# Side-chain choices in an antibody Fv against a bacterial DUF4286 protein

The starting design is an antibody Fv that sits across a helical stretch of a bacterial DUF4286 domain-containing protein, with its light chain reaching onto the neighbouring strands. The structures are computed, and every effect on binding is a model's judgement of the interface rather than a measurement.

Target sequence: MYIYNVTVNIEKSVHDEWLAWMKETHIPDVMSTGMFVSNRILHVMVEEEAGITYSIQYEVKDMETLKLYHEMYAPKLQAEHTEKFKDKFVAFRTILRVEHNHKPE

Starting design: VH: QVQLVQSGAEVKKPGASVKVSCKASGYTDTIPNIHWVRQAPGQGLEWMGWIVPKLGATNYAQKVQGRVTMTADTSTSTAYMDLRSLRSDDTAVYYCARYDSDKNTMVWGQGTTVTVSS VL: DIVMTQTPLSLSVTPGQPASISCKSSQSLLYGGAVYFLYWYLQKPGQPPQLLIYEADERASGVPDRFSGSGSGTDFTLKISRVEAEDVGIYYCMQDLQLPQTFGQGTKVEIK

Computed backbone of the complex, before any changes:
Amino acid sequence: MYIYNVTVNIEKSVHDEWLAWMKETHIPDVMSTGMFVSNRILHVMVEEEAGITYSIQYEVKDMETLKLYHEMYAPKLQAEHTEKFKDKFVAFRTILRVEHNHKPE
Amino acid sequence: QVQLVQSGAEVKKPGASVKVSCKASGYTDTIPNIHWVRQAPGQGLEWMGWIVPKLGATNYAQKVQGRVTMTADTSTSTAYMDLRSLRSDDTAVYYCARYDSDKNTMVWGQGTTVTVSS
Amino acid sequence: DIVMTQTPLSLSVTPGQPASISCKSSQSLLYGGAVYFLYWYLQKPGQPPQLLIYEADERASGVPDRFSGSGSGTDFTLKISRVEAEDVGIYYCMQDLQLPQTFGQGTKVEIK
């Protein structure tokens, strides 16, 4: 199990519009590809001079599936985000491997 | 236990077709992604293509493009590889394989020998 | 296509001694700044291939800890710390960064 993590710093001037669009349109479109098993969008609680930082996490079963997402879907979906919020955000992508998942009884 | 069980050996003449089956058992997934890999006698491994049943998508190696069709039947958890216009250099053992994400390993079928001779 | 080159192509090892196999790719196998799409397989005589190492350095389930993978960029190594009789077969490296998946030529490992 892996997490595809997208860290976004979004300008305050478009934050409310961006967050609503992420929840209502973009994340559902990413999930509709069928490549991811779950999603979580997280406000990163840090002090910053500019913008607001979010972690958008997509859970994926294996690297084969994540690579397929990047080849078939990611270019179009990332372009839609960039076109709508051009010059209003920066993004950083990391891949996390789940080494342990402990659940309470 | 996770297993891939392939159909039996085939002897074919040049110009014929062969359809190899690969049945998945012991999985809770509805439809696995299936790779097809072949190995000619005394040779290394050659990737032929794969099927992503969830997307209805396939990708084939250029060497077999136009001659191969990979399909899957969700109701029987069975994948198929149909190779047409057979040549003598298609003589090989044909394997199906899938990644098992729960165990972080690849599961391979036992192989299907296809012999193409006149 | 990404070309995978293994050395040596054949290796004869005294039982209990270490063995090392090199794999070089024609381009970097790094994906997303984090993951190498490099895999090691063992094909024992008369058997289908079995996965030993995924993502360059991770052991597949059930693989003994005498097997280890290392490397980065274009240069990768499989090591067997102590070769046993059951380790006989042909070892393949494989890349899955780009389709088609491509395999090295294989390294035949035999017991002296």
């Amino acid at each position: 199990m892996y997490i595809y993590n997208v860290t976004v710093n979004i300008e305050k001037s478009v934050h409310d519009e961006w967050l609503a669009w992420m929840k209502e349109t973009h994340i559902p479109d990413v999930m509709s590809t069928g490549m991811f098993v779950s999603n979580r969008i997280l406000h990163v609680m840090v002090e910053e001079e500019a913008g607001i930082t979010y972690s958008i996490q997509y859970e994926v079963k294996d690297m084969e599936t994540l690579k397929l997402y990047h080849e078939m879907y990611a270019p179009k979906l990332q372009a839609e985000h960039t076109e709508k919020f051009k010059d209003k955000f920066v993004a950083f992508r990391t891949i996390l491997r789940v080494e342990h998942n402990h659940k309470p009884e | 236990q996770v297993q891939l069980v392939q159909s039996g050996a085939e002897v074919k003449k040049p110009g014929a077709s062969v359809k190899v089956s690969c049945k998945a058992s012991g999985y809770t997934d509805t439809i696995p992604n299936i790779h097809w890999v072949r190995q000619a006698p005394g040779q290394g491994l050659e990737w032929m293509g794969w099927i992503v049943p969830k997307l209805g998508a396939t990708n084939y190696a250029q060497k077999v493009q136009g001659r191969v069709t990979m399909t899957a039947d969700t109701s029987t958890s069975t994948a198929y590889m149909d190779l047409r216009s057979l040549r003598s250099d298609d003589t090989a053992v044909y394997y199906c394989a899938r990644y098992d994400s729960d165990k972080n390993t690849m599961v391979w079928g036992q192989g299907t020998t296809v012999t193409v001779s006149s | 296509d990404i070309v995978m080159t293994q050395t040596p192509l054949s290796l004869s090892v005294t039982p209990g001694q270490p063995a090392s196999i090199s794999c070089k790719s024609s381009q970097s196998l790094l994906y997303g700044g984090a993951v190498y799409f490099l895999y090691w397989y063992l094909q024992k005589p008369g058997q289908p291939p079995q996965l030993l190492i995924y993502e360059a350095d991770e052991r597949a389930s059930g693989v003994p800890d005498r097997f280890s993978g290392s490397g980065s960029g274009t240069d990768f190594t499989l090591k067997i710390s102590r070769v046993e009789a059951e380790d006989v077969g042909i070892y393949y490296c494989m890349q899955d960064l780009q389709l088609p998946q491509t395999f090295g030529q294989g390294t035949k490992v035999e017991i002296k």

HC and LC mark the binder's heavy and light chains, and numbering runs sequentially along each chain instead of following an antibody scheme.

On the heavy side, HC Asn33 and His35 hydrogen-bond to target Glu64. HC Trp50, Val52 and Leu55 cover a largely hydrophobic patch around target Met35, Leu68 and Tyr73, while HC Tyr99 and Ser101 rest on the loop carrying target Lys61 and Asp62.

On the light side, LC Tyr31, Val35 and Phe37 gather around target Met63. The backbones of LC Asp96 and Leu97 hydrogen-bond to target Lys67, and LC Glu55 and Glu58 form salt bridges with target Arg97.

## CDR-H3 and CDR-H1

Round 1 tries HC S101A, and predicted binding is weaker than for the starting design. The serine, in CDR-H3, lies against target Lys61 and Asp62. Alanine removes only its hydroxyl, which suggests that a small polar group suits this charged loop. The model cannot place the variant reliably, so its new contacts are unknown, and the start remains the running best.

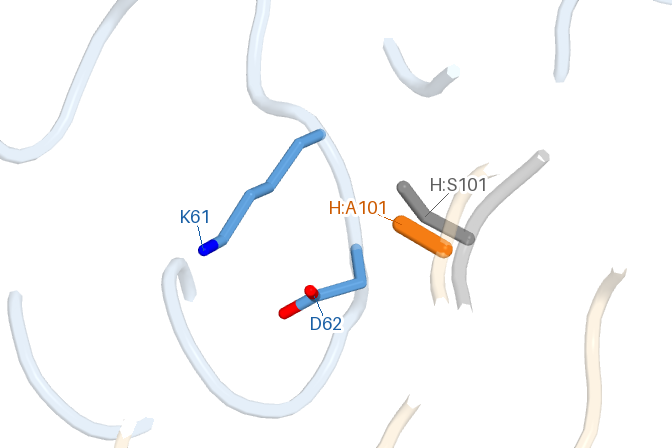
HC S101A beside target Lys61 and Asp62, with the old side chain in gray, the new one in orange and target residues in blue. Here and below, any dashes link polar atoms that lie close in one sampled model; the text counts only contacts that most of the models share.

In round 2, HC D29S is predicted to impair binding and is dropped. This CDR-H1 aspartate has no consistent contact with the target, and the serine variant has no dependable pose. The contacts therefore do not explain the loss.

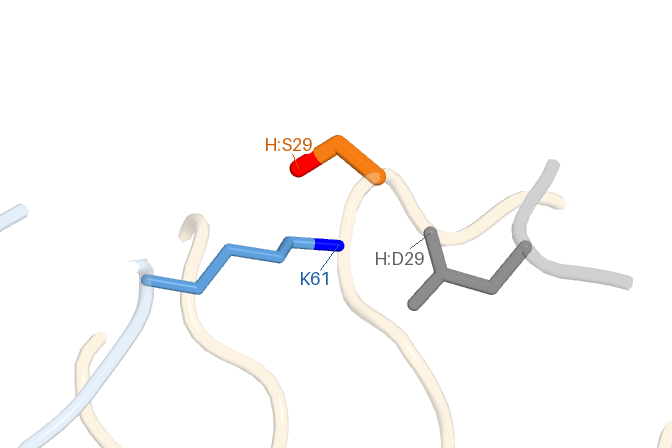
HC D29S laid onto the earlier design's pose, with target Lys61 drawn.

## The light-chain framework and CDR-L3

Round 3, LC Y54M, gives a far lower predicted affinity. This framework tyrosine only grazes target Tyr2, yet with methionine the complex is no longer modelled with confidence. One possibility is that the rigid ring supports the adjoining binding loops in a way a flexible chain cannot. Tyrosine stays.

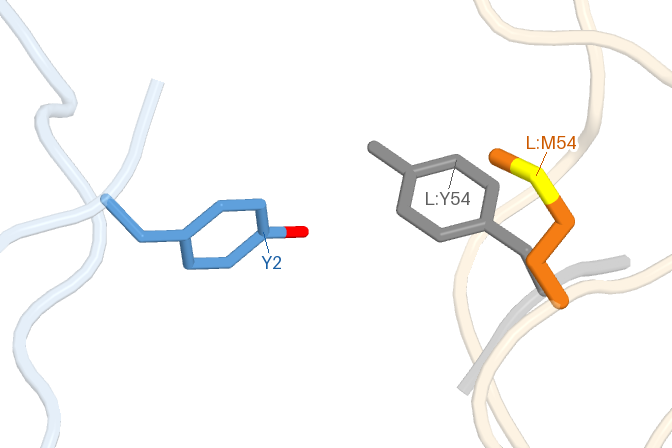
LC Y54M with target Tyr2.

LC L97Y, in round 4, is predicted to be about neutral. Both leucine and tyrosine hydrogen-bond to target Lys67 through the CDR-L3 backbone, and the ring adds no contact of its own. A main-chain bond can survive a change of side chain, which plausibly accounts for the tie. The running best keeps leucine.

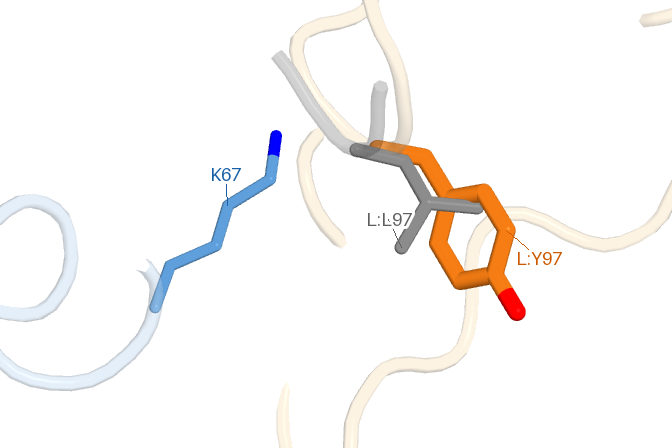
LC L97Y with target Lys67.

Round 5 moves next door with LC D96Y, and the variant is less likely to bind, by the model. The aspartate makes a backbone hydrogen bond to target Lys67 but also lies near the like charge of target Glu64. Tyrosine would remove that repulsion, but it yields no trustworthy pose. It may be too bulky, or the negative charge may be useful beside the lysine. The substitution is not kept.

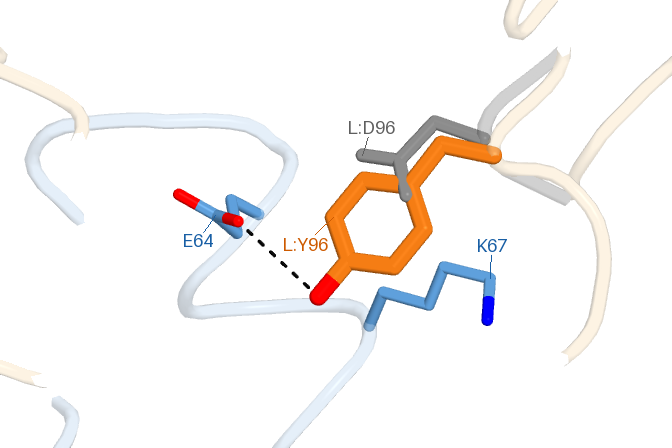
LC D96Y with target Glu64 and Lys67.

## Light-chain loops over the helix and strands

With LC G32R in round 6, predicted binding is stronger. The CDR-L1 glycine only brushes target Ile95, whereas arginine lies against target His70 and hydrogen-bonds to it. Nearby, LC Ala34 gains packing against target Ile95. The likely benefit is reach, since a long side chain tipped with hydrogen-bond donors can engage a surface that glycine cannot. This variant becomes the running best.

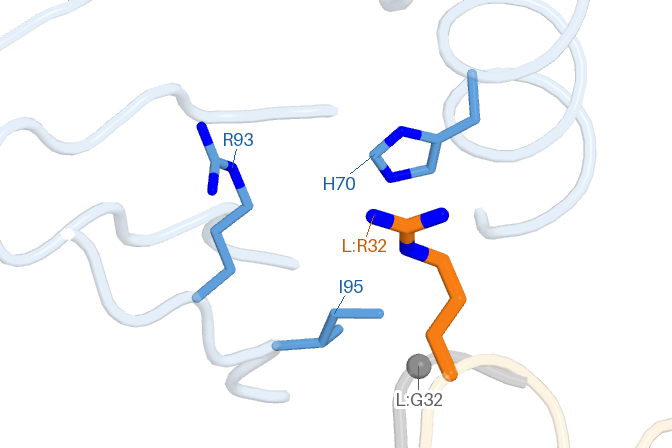
LC G32R with target His70, Arg93 and Ile95.

Round 7 tests LC L97E, which is predicted to be strongly deleterious. The backbone hydrogen bond to target Lys67 dwindles to a marginal touch, and the Fv shifts on the target. HC Asn33 and His35 lose their hydrogen bonds to target Glu64, and HC Trp50 loses its packing there. Gains elsewhere, including a salt bridge from HC Asp102 to target Lys61, do not compensate.

Since tyrosine is tolerated here, charge is a likelier cause than size: glutamate adds another acid beside LC Asp96, which is already close to target Glu64. Leucine is retained.

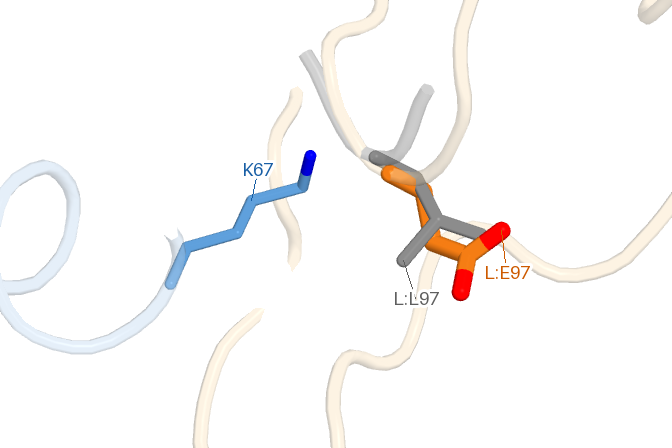
LC L97E with target Lys67.

In round 8, LC E55V lowers predicted affinity. The CDR-L2 glutamate packs against target Tyr2, hydrogen-bonds to it and pairs with target Arg97. Valine gives all of that up and touches target Met63 instead. Other contacts rearrange, with HC Leu55 reaching target Met72 and HC Asn33 losing its bond to target Glu64, among other changes. The extra packing appears to be a poor trade for well-matched polar contacts, so glutamate stays.

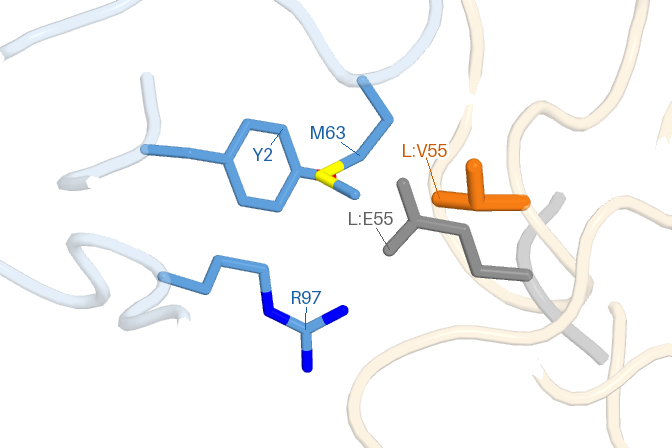
LC E55V with target Tyr2, Met63 and Arg97.

Round 9 brings LC F37W, and predicted binding weakens. Both rings pack against target Met63 and Lys67 from CDR-L1, so the larger one finds no new partner. Meanwhile, LC Tyr31 exchanges its packing against target His70 for a hydrogen bond. Crowding is a reasonable guess, though the contacts alone do not establish it. The running best is unchanged.

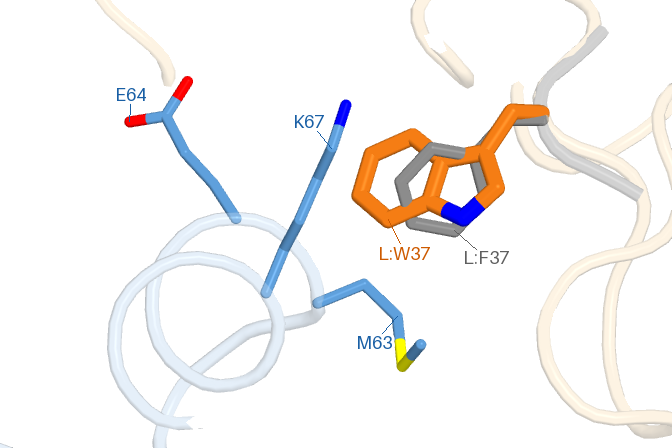
LC F37W with target Met63, Glu64 and Lys67.

LC Y31E, in round 10, leaves the design far less likely to bind, by the model. In the running best, this CDR-L1 tyrosine spans target Met63, Lys67, His70 and Ile95, joining helix and strand under one side chain. The glutamate variant cannot be positioned with confidence and is discarded. A small charged group is presumably a poor replacement for a broad aromatic face on this partly hydrophobic surface.

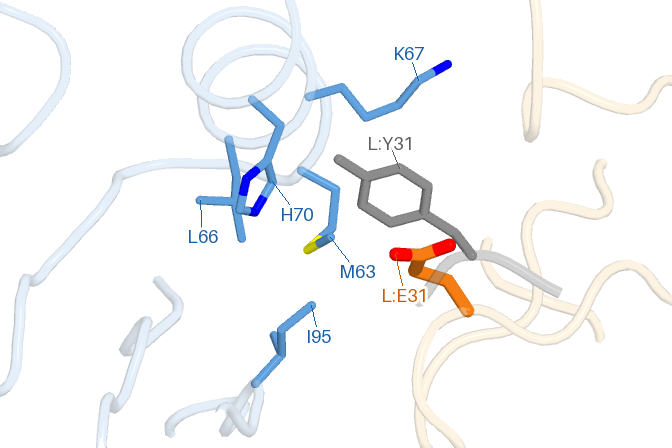
LC Y31E with target Met63, Leu66, Lys67, His70 and Ile95.

Round 11 reverses a charge with LC E58R, which is predicted to improve binding. The CDR-L2 glutamate forms a salt bridge with target Arg97 but sits close to target Glu99. Arginine inverts the arrangement, pairing with target Glu99 while still packing against the now like-charged target Arg97.

Each option thus has both an attraction and a repulsion, and arginine may simply achieve the better geometry. LC Tyr31 also trades packing for a hydrogen bond at target His70, but the same trade accompanies a loss in round 9, so it is unlikely to be the whole explanation. The running best now carries LC G32R/E58R.

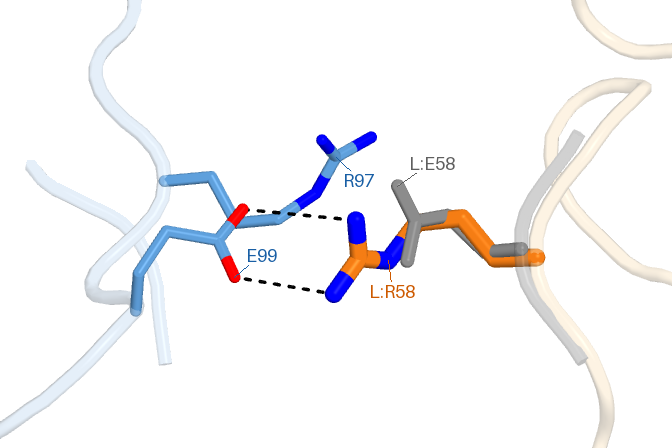
LC E58R with target Arg97 and Glu99.

## CDR-H2

In round 12, HC K54R leaves predicted affinity essentially unchanged. Lysine lies against target Gly34 and Met35, while arginine keeps only the glycine contact. Either long, positive side chain seems acceptable beside this loop, and lysine is carried forward.

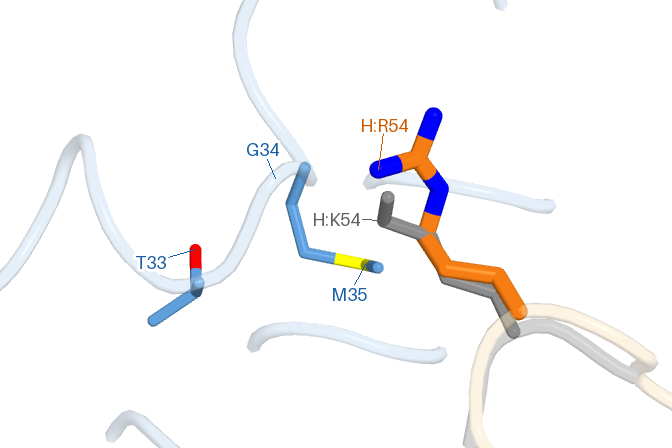
HC K54R with target Thr33, Gly34 and Met35.

Round 13, HC A57K, is predicted to be beneficial. Alanine makes no lasting contact, but lysine stretches across target Leu68 and Met72, and HC Leu55 also picks up target Leu68. Lysine has a long hydrocarbon stem, which probably covers this hydrophobic patch while leaving the charged tip free near target Glu71. The substitution joins the running best.

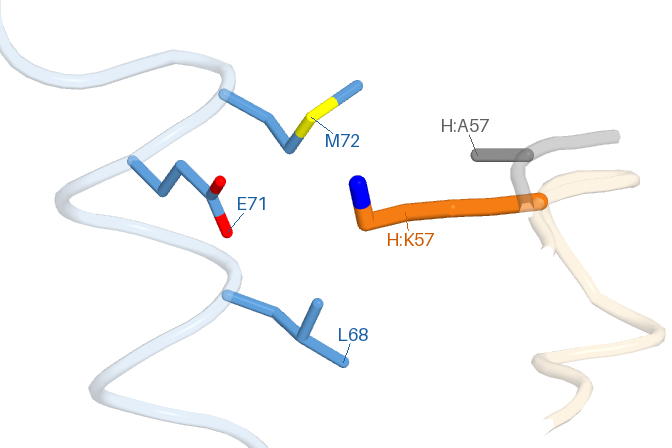
HC A57K with target Leu68, Glu71 and Met72.

## Around target Met63, Glu64 and Lys67

Round 14 tries LC F37L, and predicted affinity is higher. Phenylalanine contacts target Met63 and Lys67, whereas leucine contacts only the lysine. LC Leu97 also loses its backbone hydrogen bond to target Lys67, so the contacts do not account for the gain. Still, leucine ranks above phenylalanine here and tryptophan ranks below it in round 9, which suggests that a smaller hydrophobic side chain fits with less strain. The running best takes the leucine.

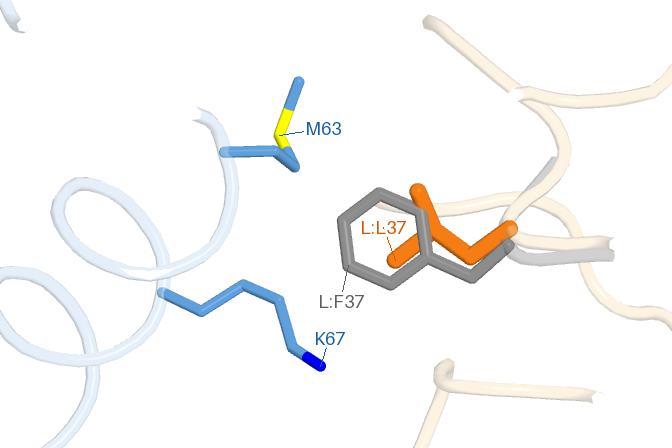
LC F37L with target Met63 and Lys67.

With HC H35F in round 15, predicted binding is much weaker. The CDR-H1 histidine hydrogen-bonds to target Glu64, while phenylalanine can only press against it. HC Lys57 also loses its contact with target Leu68. Covering a carboxylate with a nonpolar ring while removing its hydrogen-bond partner is generally costly, and that is the probable problem here. Histidine stays.

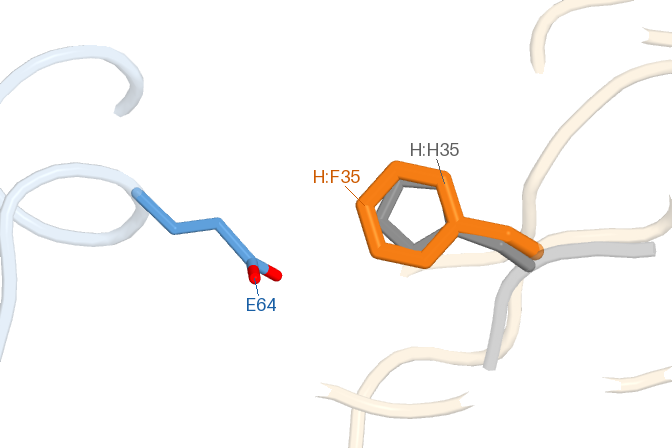
HC H35F with target Glu64.

## The interface as a whole

The overall best is the round 14 design, which combines HC A57K with LC G32R/F37L/E58R. Its predicted binding is far stronger than that of the start, and its interface is modelled with confidence.

Its sequence: VH: QVQLVQSGAEVKKPGASVKVSCKASGYTDTIPNIHWVRQAPGQGLEWMGWIVPKLGKTNYAQKVQGRVTMTADTSTSTAYMDLRSLRSDDTAVYYCARYDSDKNTMVWGQGTTVTVSS VL: DIVMTQTPLSLSVTPGQPASISCKSSQSLLYRGAVYLLYWYLQKPGQPPQLLIYEADRRASGVPDRFSGSGSGTDFTLKISRVEAEDVGIYYCMQDLQLPQTFGQGTKVEIK

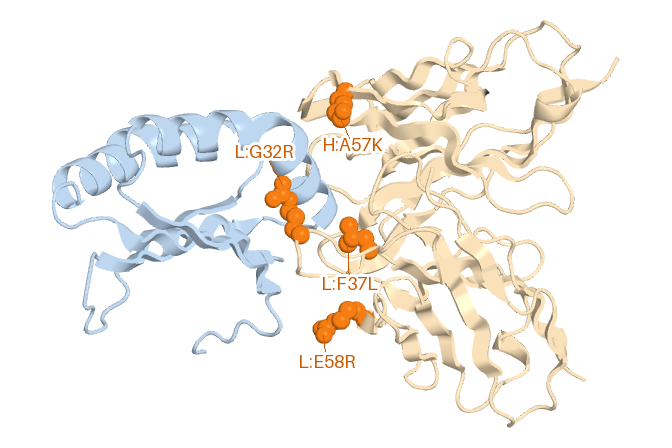
The whole final complex, with the target in pale blue, the binder in pale orange and side chains that differ from the start as orange spheres.

At the centre of the site, the predictions favor hydrogen-bond donors for target Glu64, supplied by HC Asn33 and His35, with HC Trp50 packed alongside. They also favor an aromatic residue at LC 31 to span target Met63, Lys67, His70 and Ile95. At LC 37, they prefer leucine to the larger rings tried.

Around that core, long basic side chains do well in the model where they have a specific partner. LC Arg32 engages target His70, and LC Arg58 pairs with target Glu99. HC Lys57 covers target Leu68 and Met72 and, in the final complex, forms a salt bridge with target Glu71. The charge preference is local, because the favored design also keeps LC Glu55 against target Tyr2 and Arg97, and LC Asp96 in a salt bridge with target Lys67.

The predictions argue most strongly against a nonpolar ring at HC 35, an acid at LC 31 or LC 97, and methionine in place of framework LC Tyr54. They also disfavor valine at LC 55 and tyrosine at LC 96. HC Ser101 and Asp29 are best retained on this evidence, even though the aspartate makes no steady contact with the target.